# Side-chain swaps in a nanobody against a MarR family regulator

The target is a MarR family transcriptional regulator from Actinomycetes, possibly a single domain of it.

Target sequence: MGIVTALVRSTFLVNAVYSESAREHGITMPQGQLLCVLMGRPYGMTELGAVLRLAKSSLTGLVDRTERNGLVRREPDPRDTRAVLVALTPEGKRLAGEFYAETCRRIEQLPAGLDAADRDRLADLLGRVVTDNEVPPVFLDR

Starting nanobody, numbered sequentially rather than by an antibody scheme: EVQLVESGGGVVQPGGSLRLSCVASRITLSGRFVAWYRQTPGNQRDWLATILNNDFTMYADSVKGRFTVSRDNAKNTVYLQMNSLRPEDTALYYCRDLTGNYWGQGTLVTVSS

Co-folded model of the target and the binder:
């Protein structure tokens, strides 16, 4: 299997885990991604659209649905009261933490057929690709 | 086998303080998501606080400002500092490793005059 096929199929693999974890937490995969981004801090709509790679109308609909579910809310930006930030509610914080931790657990199991050295090397190589392509911080890491 | 053991529960007067500990064995809590819950008889467990893998913390509104979650990696321990305790805080308190989905057995906190 060549590198192109491996990368493309890996996205399907990871997305399947995200989708199943999201469904079991009563949310959609896009809602799960939104919650995980917001765990770090509140975001303005423009920046959030860039991070999630969503068009304005799609992002507005996603935020509206997620706000109706009580998981996010729009707040005035304290640095600029004309600007709006999207932030997690207390229930959103609870759900985001539980969803993210479960999703991490499932993703960590995917390379279980690799020994520790191969897992570390794979993580290093994928990390270099992600960094070189300036992927936004869509999943918490330290 | 993995174990989480809560301790530090007890009887305290309203307005008092307690510090709960969650000590792990067979896993390292450093870099894990750890949460505190509480449960009263006949009710489901209520989420109270989470400490993320980067030590950022989140709280339920009912405890924000009164409870503080923290981590001591050298002792493989997560703490819940509870201040300004009220009778409605009386419950069985659980820690949970969200990353591995492991639960402790709970420690009882009773707030009464």
């Amino acid at each position: 299997m060549g590198i192109v096929t491996a990368l493309v199929r890996s996205t399907f693999l990871v997305n399947a885990v995200y989708s199943e974890s999201a469904r079991e937490h009563g949310i959609t995969m896009p809602q799960g991604q939104l919650l995980c981004v917001l765990m770090g801090r509140p975001y303005g709509m423009t920046e959030l659209g860039a991070v999630l790679r969503l068009a304005k109308s799609s992002l507005t609909g996603l935020v509206d649905r997620t706000e109706r579910n009580g998981l996010v809310r729009r707040e005035p930006d304290p640095r600029d009261t004309r600007a709006v930030l999207v932030a997690l509610t207390p229930e959103g914080k609870r759900l985001a933490g539980e969803f993210y931790a479960e999703t991490c657990r499932r993703i960590e199991q995917l390379p279980a057929g690799l020994d520790a050295a191969d897992r570390d090397r794979l993580a290093d190589l994928l990390g270099r690709v992600v960094t070189d392509n300036e992927v936004p911080p869509v999943f918490l890491d330290r | 086998e993995v174990q989480l053991v809560e301790s530090g529960g007890g009887v305290v007067q309203p307005g008092g303080s307690l510090r709960l500990s969650c000590v792990a064995s067979r896993i390292t809590l450093s870099g894990r998501f750890v949460a505190w819950y509480r449960q009263t008889p006949g009710n489901q467990r209520d989420w109270l606080a989470t400490i993320l893998n980067n030590d950022f913390t989140m709280y339920a509104d009912s405890v924000k400002g009164r409870f503080t979650v923290s981590r001591d990696n050298a002792k493989n321990t997560v703490y819940l500092q509870m201040n300004s305790l009220r009778p409605e805080d009386t419950a069985l308190y659980y820690c949970r490793d969200l990353t591995g989905n492991y639960w402790g057995q709970g420690t009882l906190v009773t707030v009464s005059s």

All complexes here are computed models, so every binding outcome is a prediction and not a measurement.

## Round 1: N54T

N54T is expected to weaken binding relative to the starting nanobody, which serves as the working design. Asn54, in the binder's CDR2, only grazes target Arg142, and with threonine there the complex cannot be modeled reliably. Threonine is shorter and branches next to the backbone, so it may suit the loop less well than an amide does, though the contacts do not establish this. Asn54 stays.

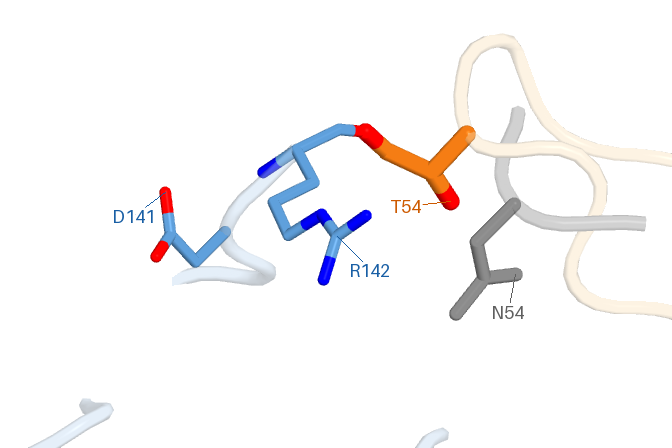
N54T beside target Asp141 and Arg142, with the old side chain in gray, the new one in orange and target residues in blue. These views use one predicted model apiece and draw its polar contacts as dashes; a bond that most other predictions lack is treated as absent in the text.

## Round 2: G100D

There is reason to expect that G100D makes binding to the target much weaker. Gly100 of the binder's CDR3 lies just within reach of target Arg105. An aspartate could in principle pair with that arginine, but the variant has no dependable placement on the target. Glycine allows backbone shapes that other residues resist, and the loop may need that freedom. The swap is dropped.

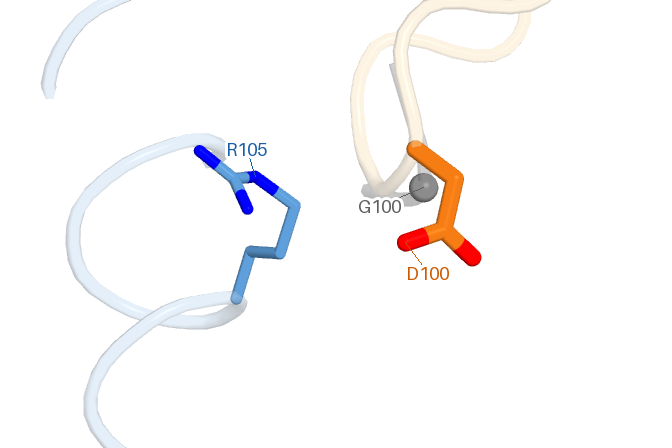
G100D shown with target Arg105.

## Round 3: T99I

What is modeled in this round is T99I, and it appears to impair binding. The binder's Thr99, also in CDR3, brushes target Ala101 and Arg105. Isoleucine keeps threonine's branch near the backbone while giving up the hydroxyl and adding nonpolar bulk. Its contacts are unknown because the modeled complex is uncertain, but a branched, fully nonpolar side chain may be a poor fit here. The working design keeps Thr99.

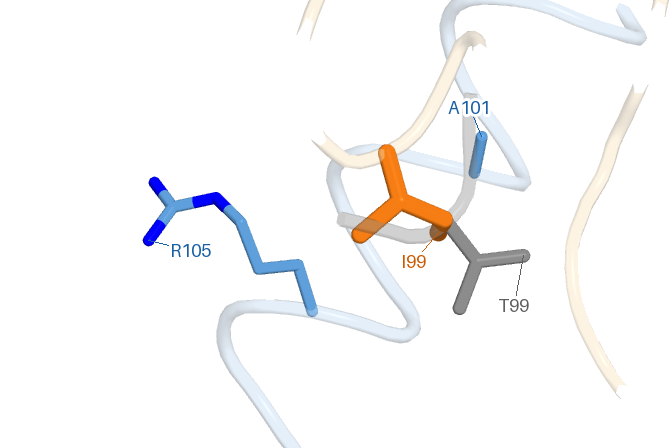
T99I shown with target Ala101 and Arg105.

## Round 4: L98W

With L98W in place, predicted binding is far weaker than for the working design. Leu98 of the binder's CDR3 rests against a target helix at Glu98 and Ala101. With tryptophan, no trustworthy arrangement of the two proteins emerges. A plausible reading is that the large, rigid indole cannot fit where leucine lies close to the helix. Leu98 stays.

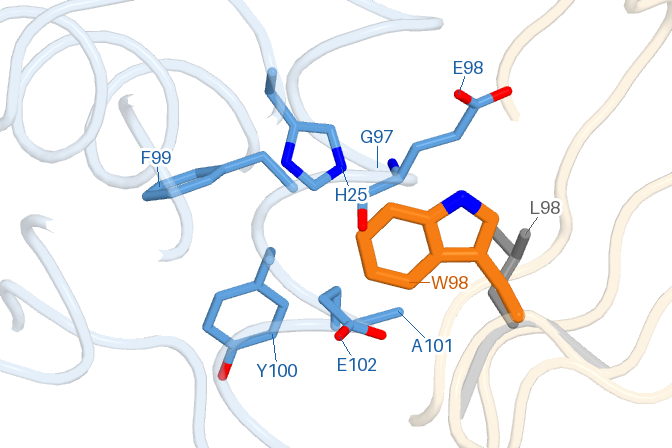
L98W laid onto the earlier design's pose, with target His25, Gly97, Glu98, Phe99, Tyr100, Ala101 and Glu102.

## Round 5: N53F

N53F is expected to weaken binding greatly. Asn53 in the binder's CDR2 makes only glancing contact with target Tyr100, Leu140 and Arg142. Although these neighbors could offer a surface to an aromatic ring, the phenylalanine variant finds no well-defined position on the target. The swap adds bulk and removes a hydrogen-bonding amide, and either could be the cost. It is not kept.

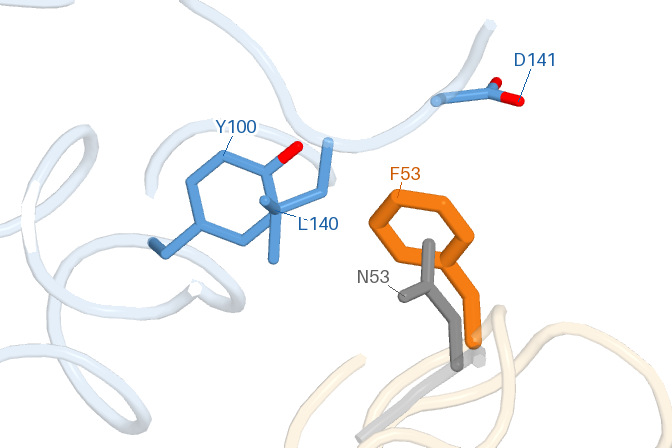
N53F shown with target Tyr100, Leu140 and Asp141.

## Round 6: N54W

There is reason to expect that N54W makes binding much weaker. The binder's Asn54 has only its faint contact with target Arg142, and the tryptophan model is too uncertain to say what replaces it. Since both a small branched residue and a large aromatic one fare worse, size alone is an unlikely explanation. Asparagine's amide or its backbone preferences may matter, and it remains in the working design.

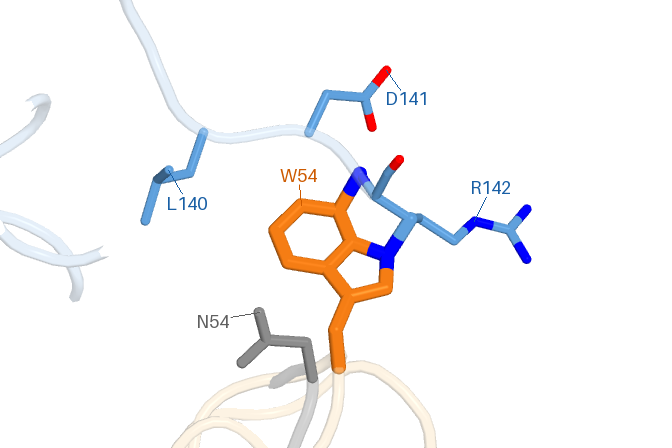
N54W shown with target Leu140, Asp141 and Arg142.

## Round 7: G100Q

The swap modeled here is G100Q, and it appears to impair binding to the target. Where the binder's Gly100 just reaches target Arg105, glutamine adds a long, neutral polar side chain, and the complex loses its clear geometry. The predicted penalty is smaller than for aspartate. That both lose ground suggests a need for glycine's flexibility or small size, and Gly100 stays.

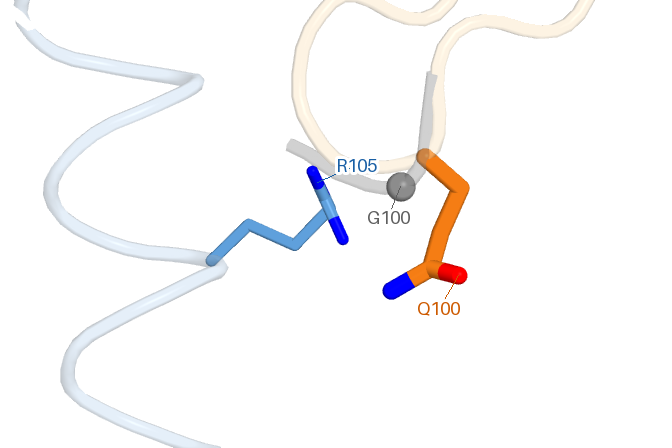
G100Q shown with target Arg105.

## Round 8: F56I

With F56I in place, predicted binding is stronger than for the working design. Phe56 of the binder's CDR2 only skims target Met39, whereas isoleucine settles against target Gly40. Glycine leaves the helix backbone exposed, and a compact aliphatic group may approach that surface more easily than a broad ring.

Contacts also shift elsewhere. Binder Phe33 gains target Gly97, while binder Leu98 loses its packing against target Glu98 and Ala101, so the effect may not be purely local. F56I enters the working design.

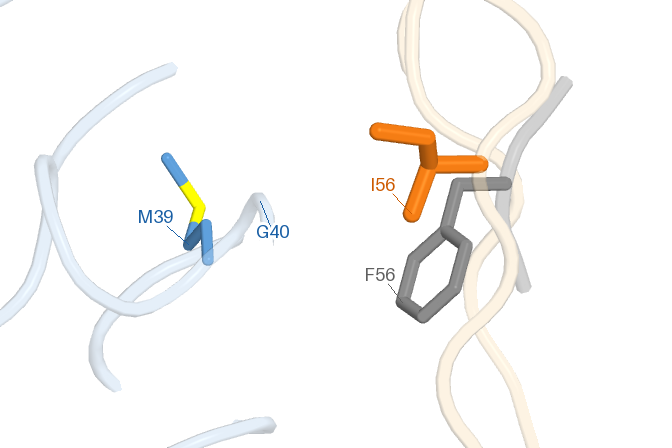
F56I shown with target Met39 and Gly40.

## Round 9: T99V

T99V is expected to weaken binding. The binder's Thr99 lightly touches target Ala101 and Arg105, and valine makes firmer contact with that arginine. Binder Phe33 trades target Gly97 for Cys104, and binder Ile56 reaches target Leu140.

These contacts do not explain the loss. Valine has nearly threonine's shape with a methyl in place of the hydroxyl, so, like isoleucine, it may give up a useful polar group for too little in return. The swap is dropped.

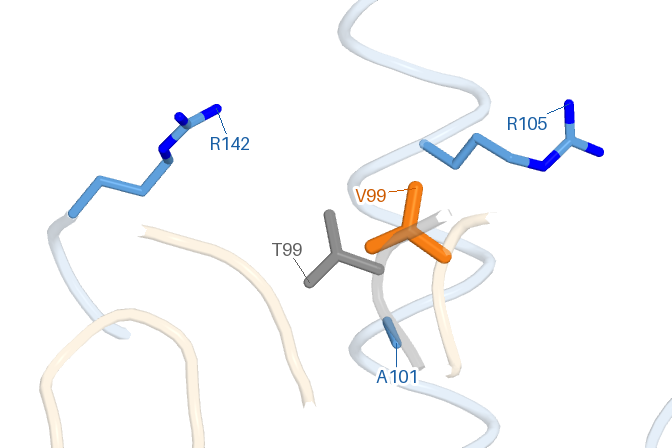
T99V shown with target Ala101, Arg105 and Arg142.

## Round 10: T99M

There is reason to expect that T99M makes binding to the target stronger. In place of threonine's marginal contacts, the binder's Met99 lies against target Ala101, Cys104 and Arg105, which share one face of a helix. Methionine is unbranched and flexible, which probably lets it follow this surface in a way that valine and isoleucine cannot.

Binder Leu98 also regains target Glu98, and binder Phe33 exchanges target Gly97 for Cys104. That same exchange accompanies T99V, so it is unlikely to account for the gain by itself. The working design now carries F56I and T99M.

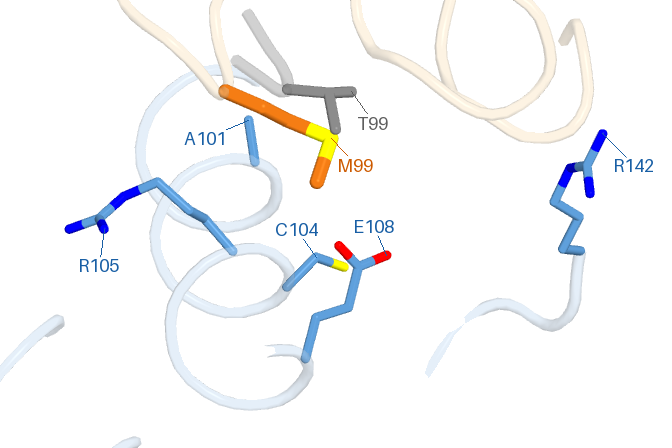
T99M shown with target Ala101, Cys104, Arg105, Glu108 and Arg142.

## Round 11: N53D

What is modeled in this case is N53D, and it appears to impair binding. The binder's Asn53 sits at the edge of contact with target Tyr100 and Arg142, while aspartate presses against that arginine and forms a salt bridge with it.

The new contacts do not account for the outcome. One possibility is that pairing with an arginine at the loose end of the target chain fails to repay the cost of stripping water from a carboxylate. Together with N53F, this points to a small, neutral polar residue, and Asn53 stays.

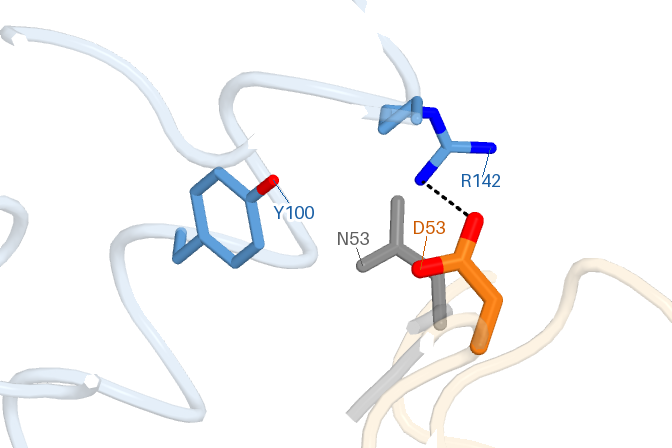
N53D shown with target Tyr100 and Arg142.

## Round 12: L98V

With L98V in place, computed binding is far weaker than for the working design. The binder's Leu98 lies against target Glu98 and Ala101, and the valine variant cannot be placed with any certainty. Valine is still hydrophobic, but it is shorter and branches earlier, so it may fall short of the helix. With tryptophan also disfavored, the position seems to select for shape. The swap is not kept.

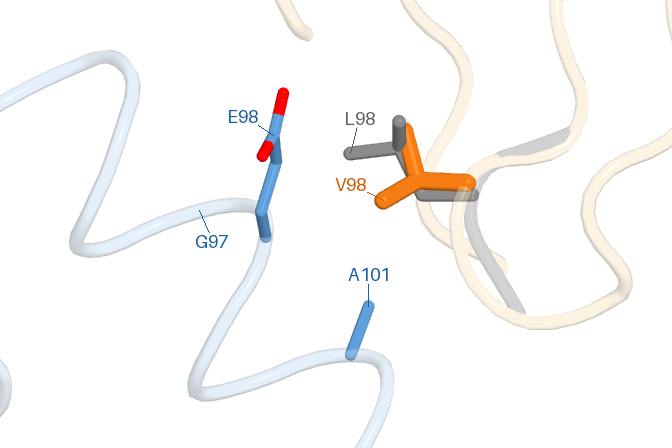
L98V laid onto the earlier design's pose, with target Gly97, Glu98 and Ala101.

## Round 13: F33V

F33V is expected to improve binding greatly. Phe33, in the binder's CDR1, contacts target Tyr100, Ala101 and Cys104. Valine keeps the tyrosine and alanine and lets go of the cysteine.

The gains appear in the neighboring CDR2, where binder Leu52 and Asn53 both close in on target Tyr100, and Asn53 forms a hydrogen bond with it. The likely inference is that the phenyl ring holds CDR2 away from the tyrosine, and that valine makes room while preserving a nonpolar contact. F33V joins F56I and T99M in the working design.

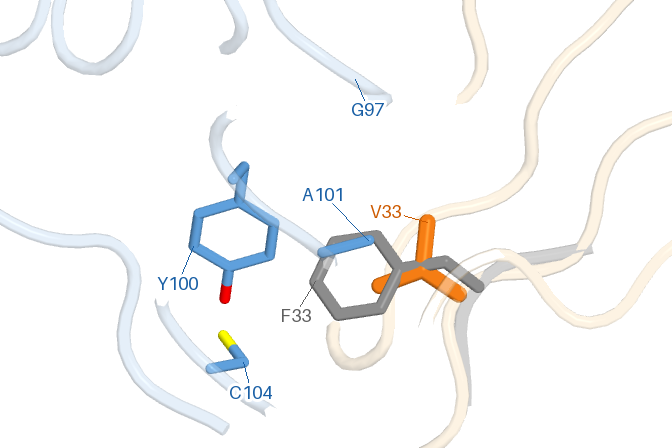
F33V shown with target Gly97, Tyr100, Ala101 and Cys104.

## Round 14: L98Q

There is reason to expect that L98Q makes binding much weaker. The contact of binder Leu98 with target Glu98 and Ala101 gives way to a model with no settled binding mode. Glutamine is close to leucine in size, but would bring a polar amide to a spot formed by a methyl group and, presumably, the glutamate's carbon stem. The position thus seems to need nonpolar character as well as shape. Leu98 stays.

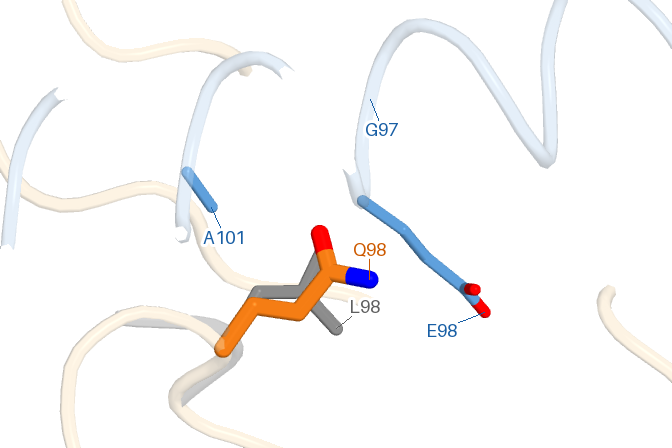
L98Q laid onto the earlier design's pose, with target Gly97, Glu98 and Ala101.

## Round 15: M99F

The swap modeled here is M99F, and it appears to impair binding severely. In the working design, binder Met99 lies along target Ala101 and Cys104, but the phenylalanine variant yields no reliable complex. Both residues are hydrophobic, so the difference probably lies in shape, since a rigid ring cannot bend along the helix as methionine can. Met99 is retained.

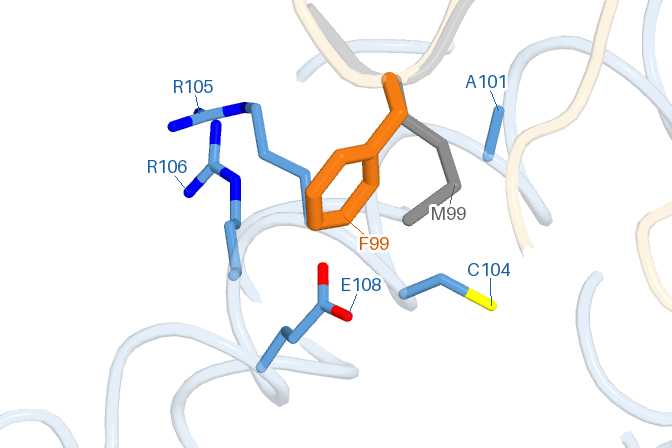
M99F laid onto the earlier design's pose, with target Ala101, Cys104, Arg105, Arg106 and Glu108.

## The resulting design

The best design overall carries F33V, F56I and T99M. It is predicted to bind far better than the starting nanobody, and its interface is modeled with confidence.

Final sequence: EVQLVESGGGVVQPGGSLRLSCVASRITLSGRVVAWYRQTPGNQRDWLATILNNDITMYADSVKGRFTVSRDNAKNTVYLQMNSLRPEDTALYYCRDLMGNYWGQGTLVTVSS

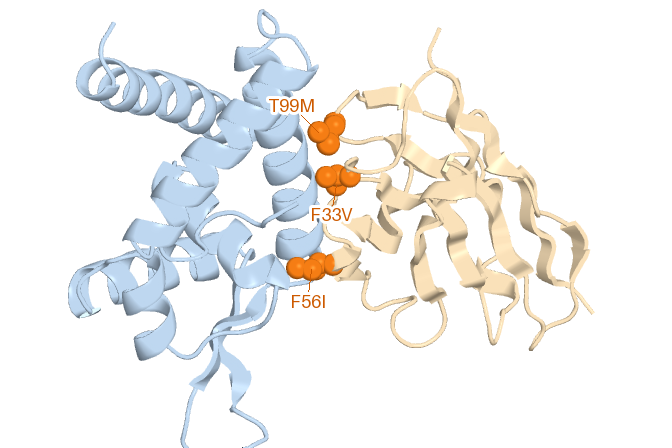
The whole final complex, with the target in pale blue, the binder in pale orange and the side chains that differ from the start as orange spheres.

## What this target wants from a binder

The predictions favor moderately sized, nonaromatic hydrophobic side chains against the target helix that bears Glu98, Tyr100, Ala101 and Cys104. On the binder, that means a small valine at 33, leucine at 98 and a flexible methionine at 99, followed by glycine at 100. Binder Arg96 adds a salt bridge to target Glu98, although no swap tests its worth.

In CDR2, the models favor neutral amides at 53 and 54 and a compact aliphatic residue at 56. In the final complex, binder Asn53 hydrogen-bonds to target Tyr100. Binder Asn54 rests on target Leu140 and Arg142 and hydrogen-bonds to the backbone of Asp141, while binder Ile56 meets target Gly40 and Leu140.

The remaining contacts are untested. Binder Leu52 meets target Met39 and Tyr100, binder Met58 meets target Met39 and Lys93, and the framework's Trp47 and Asp61 cover the target stretch containing Pro90, Lys93 and Arg94. Binder Lys64 sits near the like charge of target Lys93.

The predictions disfavor aromatic rings at binder positions 33, 53, 54, 56, 98 and 99, valine or isoleucine at 99, and a shorter or polar residue at 98. They also go against threonine at 54, either replacement tried for Gly100, and aspartate at 53, even though that aspartate forms a salt bridge in the model.